Editing a minibinder against a diguanylate cyclase

The target was a diguanylate cyclase from Thermodesulfobacteriota, possibly a single domain of it.

Target sequence: MPRPIVRETSEKHSPGLLNRYSLEEMLNRTIARANRGVVSSLLYMDLDNFKEVNDTVGHGVGDDVLITFAGQMKAAMRMEDIVFRLGGDEFAVLLDGMDCEEALNAAERMRAAIEGFRFELAGRVFTLSLSIGLIEIDGALTMGELLSESDAAMYRAKGQGKNRVAIAFEKGKPEP

Starting binder: MEELVKKAKEVLKSLKGLPDRRIEDEAYMWLYKEFKKGNITKEEAIEFQKELPKLIEEFIKNR

Predicted structure:
Amino acid sequence: MPRPIVRETSEKHSPGLLNRYSLEEMLNRTIARANRGVVSSLLYMDLDNFKEVNDTVGHGVGDDVLITFAGQMKAAMRMEDIVFRLGGDEFAVLLDGMDCEEALNAAERMRAAIEGFRFELAGRVFTLSLSIGLIEIDGALTMGELLSESDAAMYRAKGQGKNRVAIAFEKGKPEP
Amino acid sequence: MEELVKKAKEVLKSLKGLPDRRIEDEAYMWLYKEFKKGNITKEEAIEFQKELPKLIEEFIKNR
């Protein structure tokens, strides 16, 4: 039975972003659709070097940066794509109906949009980047496995020099 | 791993006419497809993904 939407998220909710609980609920539905033949993809994302922004401008202003950043991500997405804030500077995007190849193209558009975005705070110009873990949802993995593998892929992207997409290597259903 | 490096270099040569970003995307997709086909293990794919950026950078620098 899915858990109800947590009311406290509406009190601290970033505009247009959903939380981890909502992601988990939607992932369960997406896995069910994958078992009926509708492949989707999940992006697990982290802002590179966001600590430097917070150290420079303070955590309150850093939250304003995250709100602006979330707007840039949404602008690089389809209307139906859903962005989730998982905590701090971690985000997820559920790419309904996209296979791995389509999702890689979408992830690259988001990465490029953020890399090219400049903003000015406290008399300084900041340029951020994204490290992204990509996993295809084909019904073979549980929600916990999908989150764990995509997070691990995102961590590999950070270790490979940041500002890039890394693909999770799962054992999925056989390819036609 | 040396065999996979050779194959990656062949793939990169076939991508010579593409923009740098497309070369990167196609190389990563090639590696993913090798894994999905069962030609390499998960561990091999993860390890090679660490090496692949260097190979791409060298190819782009030298083309």
């Amino acid at each position: 039975m899915p858990r109800p939407i947590v009311r406290e998220t509406s009190e601290k909710h970033s505009p247009g972003l959903l939380n981890r609980y909502s992601l988990e609920e939607m992932l369960n539905r997406t896995i069910a659709r994958a078992n009926r033949g509708v492949v989707s993809s999940l992006l697990y994302m982290d802002l590179d070097n966001f600590k430097e922004v917070n150290d420079t401008v303070g955590h309150g202003v850093g939250d304003d940066v995250l709100i602006t950043f979330a707007g840039q991500m949404k602008a690089a997405m389809r209307m139906e794509d859903i962005v989730f804030r998982l905590g701090g500077d971690e985000f997820a995007v559920l790419l309904d109906g996209m296979d791995c190849e389509e999702a890689l193209n979408a992830a690259e558009r988001m990465r490029a949009a953020i890399e090219g975005f400049r903003f000015e705070l406290a008399g300084r110009v900041f340029t951020l980047s994204l490290s992204i873990g990509l996993i295809e949802i084909d019904g073979a993995l549980t929600m916990g496995e999908l989150l764990s593998e995509s997070d691990a892929a995102m961590y590999r992207a950070k270790g490979q020099g940041k500002n890039r997409v890394a693909i999770a290597f799962e054992k999925g259903k056989p390819e036609p | 791993m040396e065999e996979l490096v050779k194959k990656a270099k062949e793939v990169l040569k076939s991508l010579k006419g593409l923009p740098d970003r497309r070369i990167e995307d196609e190389a990563y997709m090639w590696l993913y497809k090798e894994f999905k086909k069962g030609n390499i293990t998960k561990e091999e794919a993860i390890e090679f993904q660490k090496e692949l950026p260097k190979l791409i950078e060298e190819f782009i620098k030298n083309r």

All structures and binding effects described here, however plausible, were computed rather than measured.

After the first round's edits, Tyr28Trp + Tyr32Phe, the binder was predicted to bind more loosely. Both positions lie on its second helix. Tyr28 had only grazed the target strand at Arg164, Val165 and Ile167, while Tyr32 lay against Cys100, Ile167 and Phe169 and hydrogen-bonded to Glu170. The variant could not be placed reliably, so the added bulk and the missing hydroxyl both remained suspects. The starting design stayed the current lead.

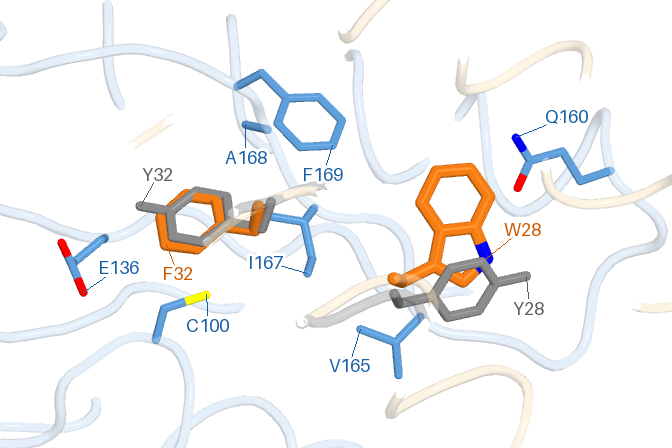
Tyr28Trp + Tyr32Phe near target Cys100, Val165, Ile167 and Phe169, with old side chains gray, new ones orange and target residues blue. Dashes in these pictures mark polar contacts in a single prediction; the text counts only contacts that most of the models share.

When it came to Phe35Leu, further along that helix, predicted binding got worse. The phenylalanine had rested on the target loop at Phe169 and Glu170, and with leucine no dependable arrangement emerged. A smaller, branched side chain probably could not replace the ring's broad face, and Phe35 stayed.

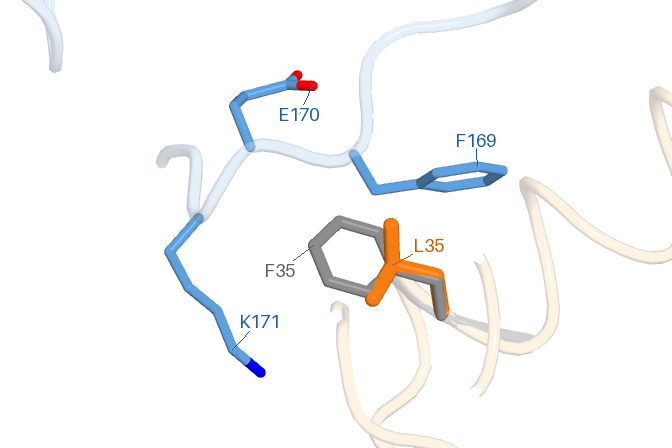
Phe35Leu laid onto the earlier design's pose, beside target Phe169, Glu170 and Lys171.

The next edit was Tyr28Arg, and predicted binding improved. Where tyrosine had made little contact, arginine formed a salt bridge with the target's Glu108 and a hydrogen bond to the backbone of Val165, which plausibly explained the gain. Target Glu170 also traded partners, leaving the binder's Tyr32 and Lys36 for Lys42. This became the current lead.

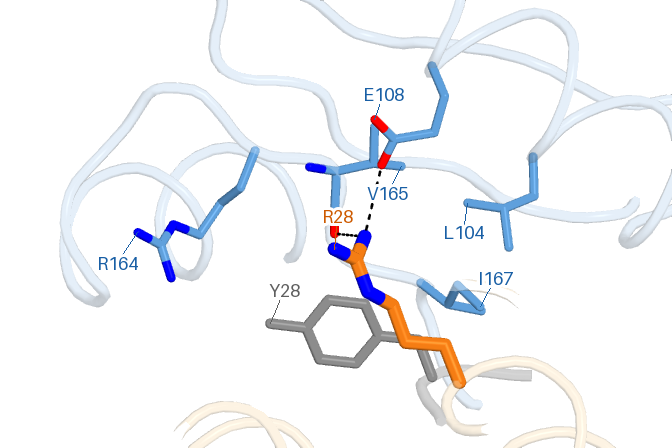
Tyr28Arg with target Leu104, Glu108, Val165 and Ile167.

With Tyr32Asn, the binder was predicted to hold the target far less firmly. In the current lead, Tyr32 spanned the target's Cys100, Ile167 and Phe169, with its hydrogen bond now going to Glu136. Asparagine is polar and too short to cover that greasy patch, which may be why no convincing complex was found. The edit was dropped.

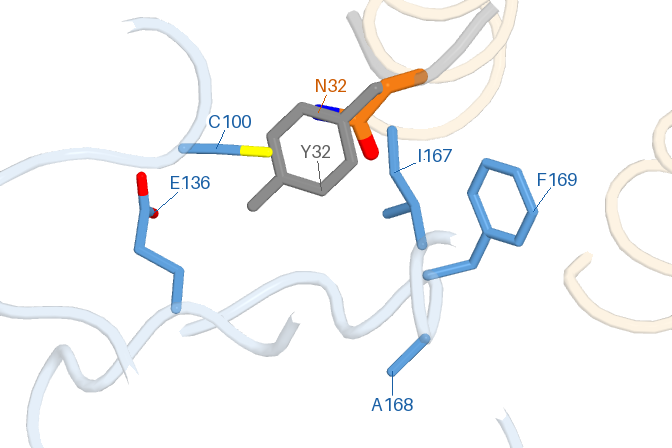
Tyr32Asn with target Cys100, Glu136, Ile167 and Phe169.

After Lys42Leu + Gln49Lys, both on the binder's third helix, predicted binding was much looser. Lys42 had paired with the target's Glu149 and Glu170, while Gln49 touched Ala166 and Phe169 and hydrogen-bonded to the Ile167 backbone. The variant had no trustworthy pose. It removed salt bridges and put a positive charge near target Arg156, but the two effects could not be separated. Neither edit was kept.

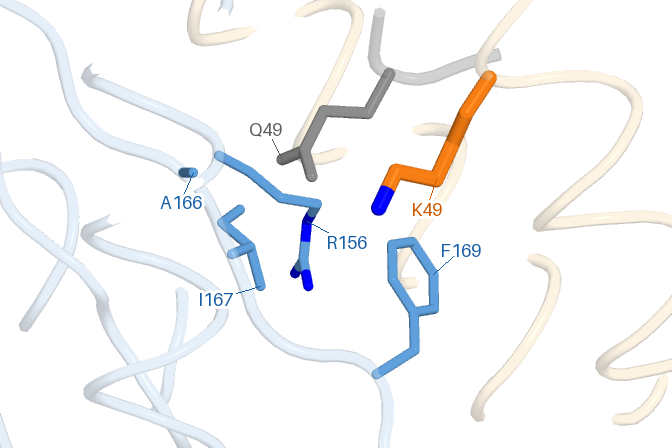
Gln49Lys with target Arg156, Ala166, Ile167 and Phe169.

As for Met29Lys, on the second helix, computed binding got worse. Methionine had lain across Cys100, Glu101 and Leu104 of a target helix. Lysine kept Glu101 and added a hydrogen bond to Asn105, but let go of Cys100 and Leu104. That nonpolar contact seemed worth more than the new bond and the packing picked up elsewhere, and Met29 remained.

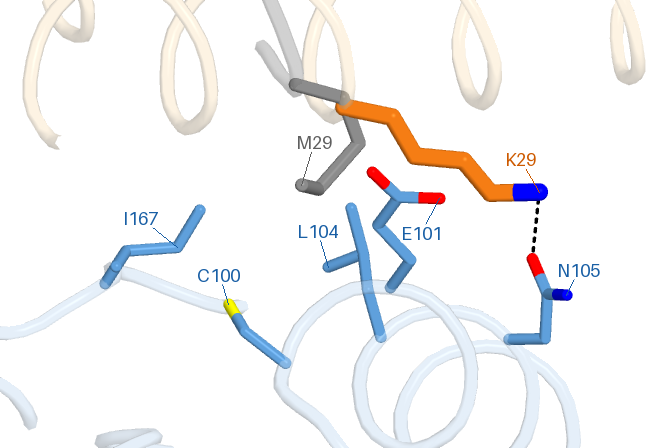
Met29Lys with target Cys100, Glu101, Leu104 and Asn105.

Next came Arg28Tyr + Phe35Tyr, and predicted binding worsened. Back as tyrosine, position 28 lost its bonds to target Glu108 and Val165 and only brushed the strand, though the binder's Arg21 took over Glu108. Tyr35 gained a hydrogen bond to the Glu170 backbone but left Lys171, and the binder's Lys42 lost its salt bridge to Glu170. Undoing a helpful edit probably contributed, but the share of Tyr35 was unclear. The current lead stood.

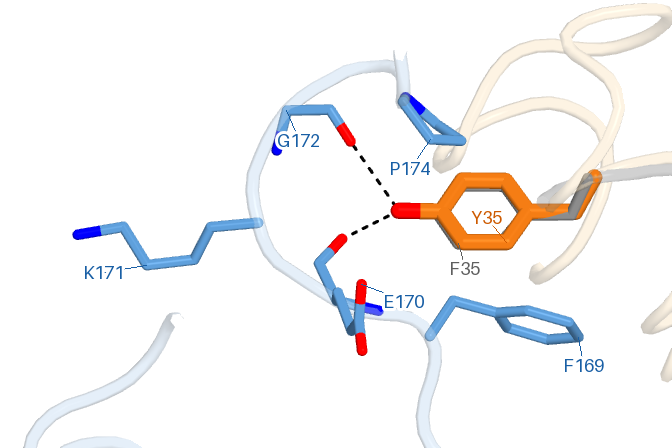
Phe35Tyr with target Phe169, Glu170, Lys171 and Gly172.

With Lys42Ile + Lys50His, the binder was expected to hold the target about as firmly as before. Ile42 gave up the salt bridges to target Glu149 and Glu170 and leaned on Phe169 and Lys171 instead. Position 50, also on the third helix, went from skimming Gln160 to skimming Arg156. Other contacts shifted too, including a new salt bridge from binder Glu24 to target Arg164. Lys42 thus looked replaceable, at least in this combination, but the pair was not adopted.

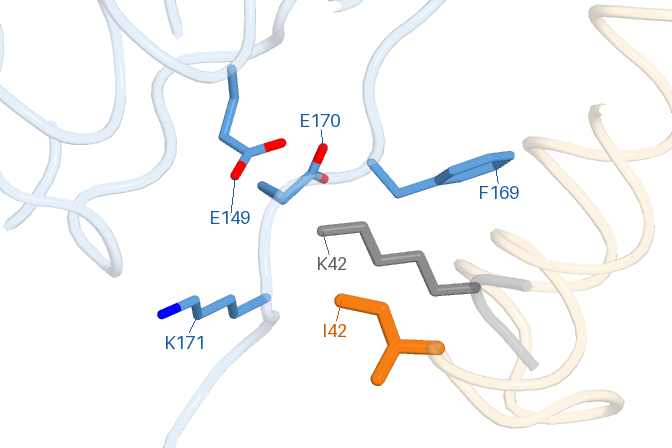
Lys42Ile with target Glu149, Phe169, Glu170 and Lys171.

After Lys36Glu, the binder was predicted to bind far more loosely. In the current lead, this second-helix lysine formed salt bridges with the target's Glu136 and Asp138. Reversing its charge presumably turned attraction into repulsion, and the variant found no reliable position on the target. Lys36 was retained.

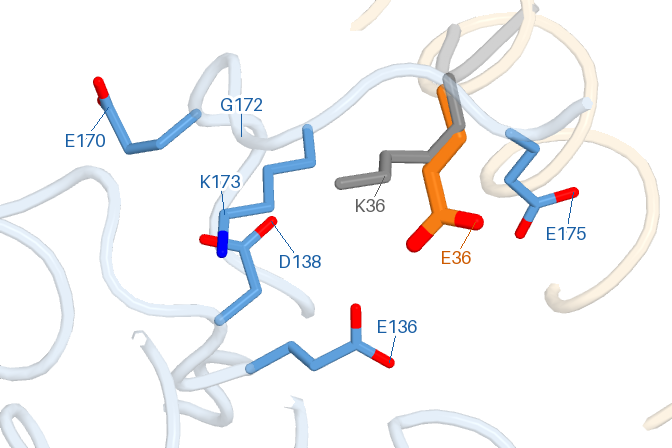
Lys36Glu laid onto the earlier design's pose, near target Glu136, Asp138, Glu170 and Glu175.

When it came to Phe35Tyr alone, predicted binding got worse. The ring still lay on target Phe169, Glu170 and Lys171, and now hydrogen-bonded to that loop's backbone as well, so the contacts did not explain the loss. Stripping water from the hydroxyl may have cost more than those bonds repaid. Phenylalanine, having outdone both leucine and tyrosine, stayed.

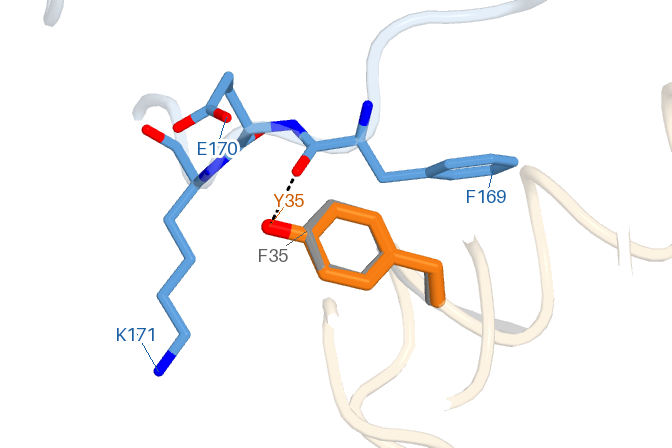
Phe35Tyr with target Phe169, Glu170 and Lys171.

The following round tested Ala45Phe, and predicted binding worsened sharply. The alanine's methyl group, on the third helix, sat directly against the target's Phe169. No credible complex was obtained with phenylalanine, most likely because a second ring had no room there. The edit was discarded.

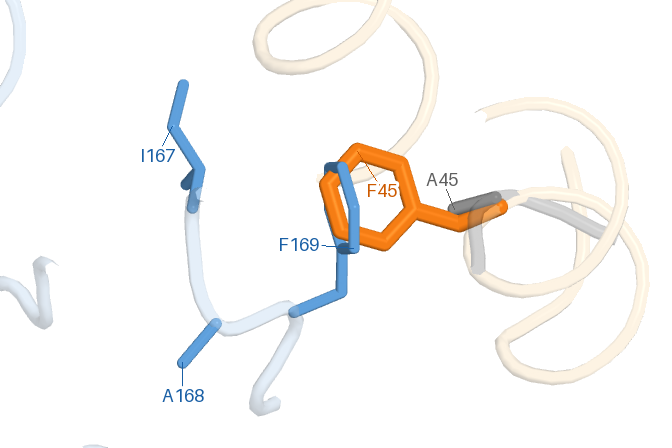
Ala45Phe laid onto the earlier design's pose, beside target Ile167, Ala168 and Phe169.

With Gln49Met, the modelled binder held the target less firmly. Methionine still touched target Phe169, and its main chain hydrogen-bonded to Gln160, but the contact with Ala166 and the bond to the Ile167 backbone were gone. A side chain of similar length without the amide may have taken up the space while giving less in return. The current lead was unchanged.

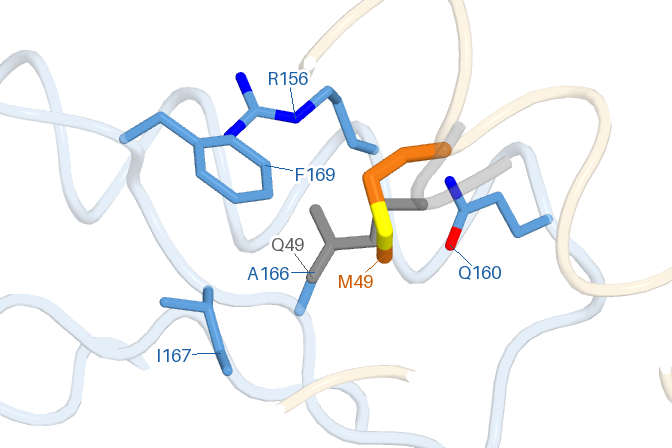
Gln49Met with target Gln160, Ala166, Ile167 and Phe169.

After Arg28Leu, the binder was predicted to bind more tightly. Arginine's bonds to target Glu108 and Val165 gave way to a nonpolar contact with Ile167, and the binder's Glu24 picked up a salt bridge to Arg164. Arginine's earlier gain therefore did not mean that this position needed a charge. Both it and leucine engaged the strand where tyrosine hardly had, and leucine perhaps did so at less cost in lost water and flexibility. This became the current lead.

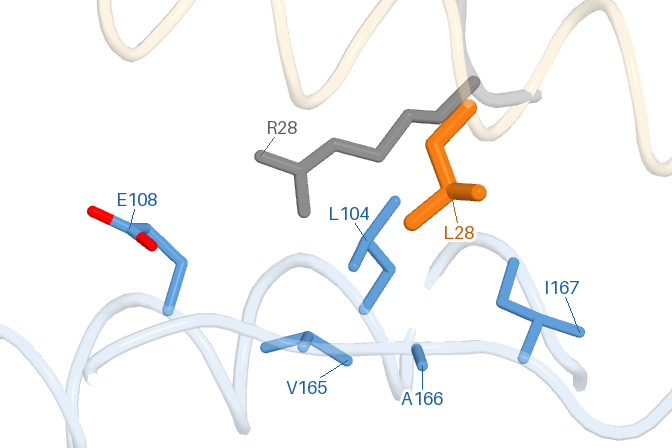
Arg28Leu with target Leu104, Glu108, Val165 and Ile167.

As for Gln49Gly + Lys50Tyr, predicted binding got better. Glycine kept the main-chain hydrogen bond to target Gln160 but surrendered glutamine's contacts with Ala166, Ile167 and Phe169. Tyr50 settled against Arg156, Gly159 and Gln160, on a target helix that lysine had scarcely reached. Elsewhere, binder Arg21 gained a salt bridge to Glu115, while Tyr32 lost its bond to Glu136 and Lys36 its bridge to Asp138. Removing one side chain may have let the neighboring ring come closer, but neither edit was tested alone. Both were carried into the current lead.

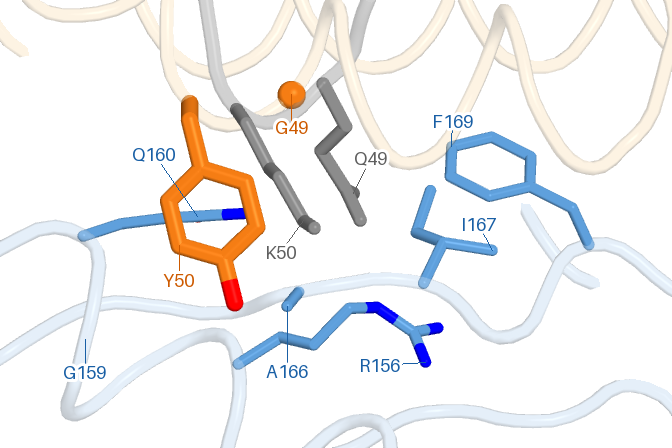
Gln49Gly + Lys50Tyr with target Arg156, Gly159, Gln160 and Phe169.

Then came Asp25Arg, on the second helix, and predicted binding held about level. Aspartate had touched the target's Leu104 while sitting near the like charge of Glu108. Arginine kept Leu104, lay along Glu108 and hydrogen-bonded to Asn105, although binder Glu26 now sat close to target Glu101. One repulsion may have replaced another, and the edit was not kept.

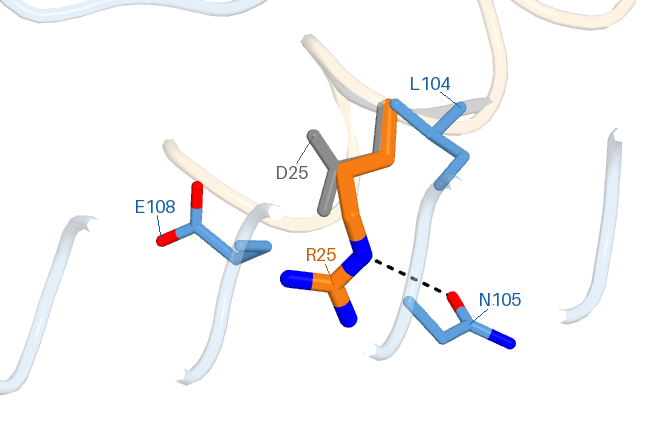
Asp25Arg with target Leu104, Asn105 and Glu108.

With Arg21Ala, the binder was expected to hold the target about as firmly. This second-helix arginine had formed a salt bridge with target Glu115 and a hydrogen bond to the Asn163 backbone, but it also lay against the positively charged Arg111. Alanine merely grazed Glu108. The attractions and the repulsion may have roughly cancelled, and Arg21 stayed.

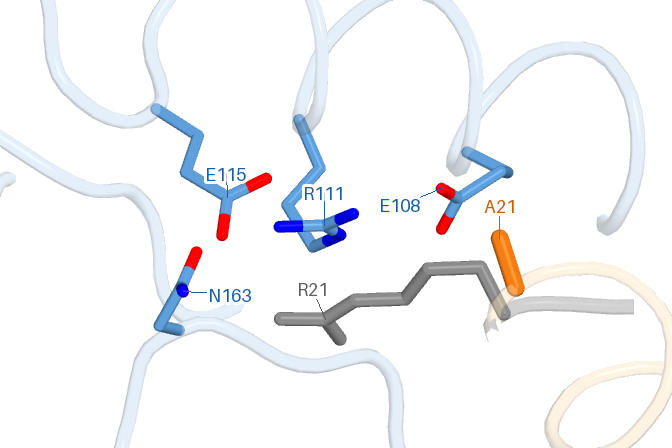
Arg21Ala with target Glu108, Arg111, Glu115 and Asn163.

The best design overall carried Tyr28Leu + Gln49Gly + Lys50Tyr. It was predicted to bind far better than the starting design, with a confidently modelled interface.

Final binder: MEELVKKAKEVLKSLKGLPDRRIEDEALMWLYKEFKKGNITKEEAIEFGYELPKLIEEFIKNR

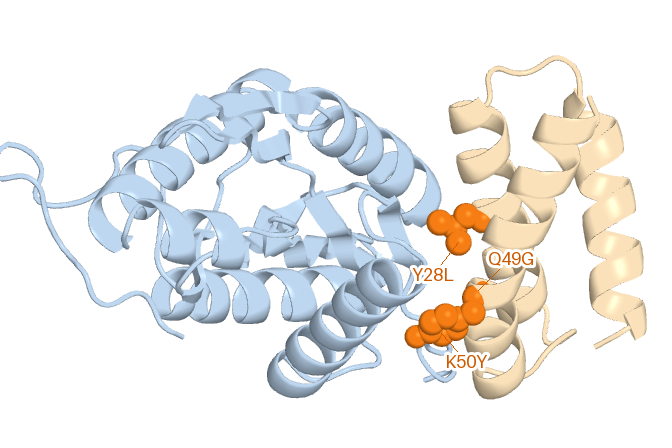
The final complex, with the target pale blue, the binder pale orange and side chains that differ from the start as orange spheres.

The predictions favored a binder that covers the target's nonpolar surface with side chains of the right size. Around target Phe169, that meant Leu31, an aromatic Tyr32, a plain phenyl ring at 35, a small Ala45 and Ile46. Toward target Cys100, Leu104, Val165 and Ile167, it meant methionine at 29 and leucine at 28. On the target helix bearing Arg156, Gly159 and Gln160, it meant Gly49 and Tyr50 together.

Charge mattered unevenly in these models. Binder lysines at 33 and 42 faced the target's Glu101, Glu149 and Glu170, though the first was never varied and the second appeared replaceable, while the edits at 21 and 25 made little difference. The predictions argued against an acid at 36, bulk at 45, a short polar residue at 32, lysine at 29, leucine or tyrosine at 35, and methionine at 49. Added hydrogen bonds and salt bridges did not reliably improve predicted binding, and both of the last gains came with new packing against the target.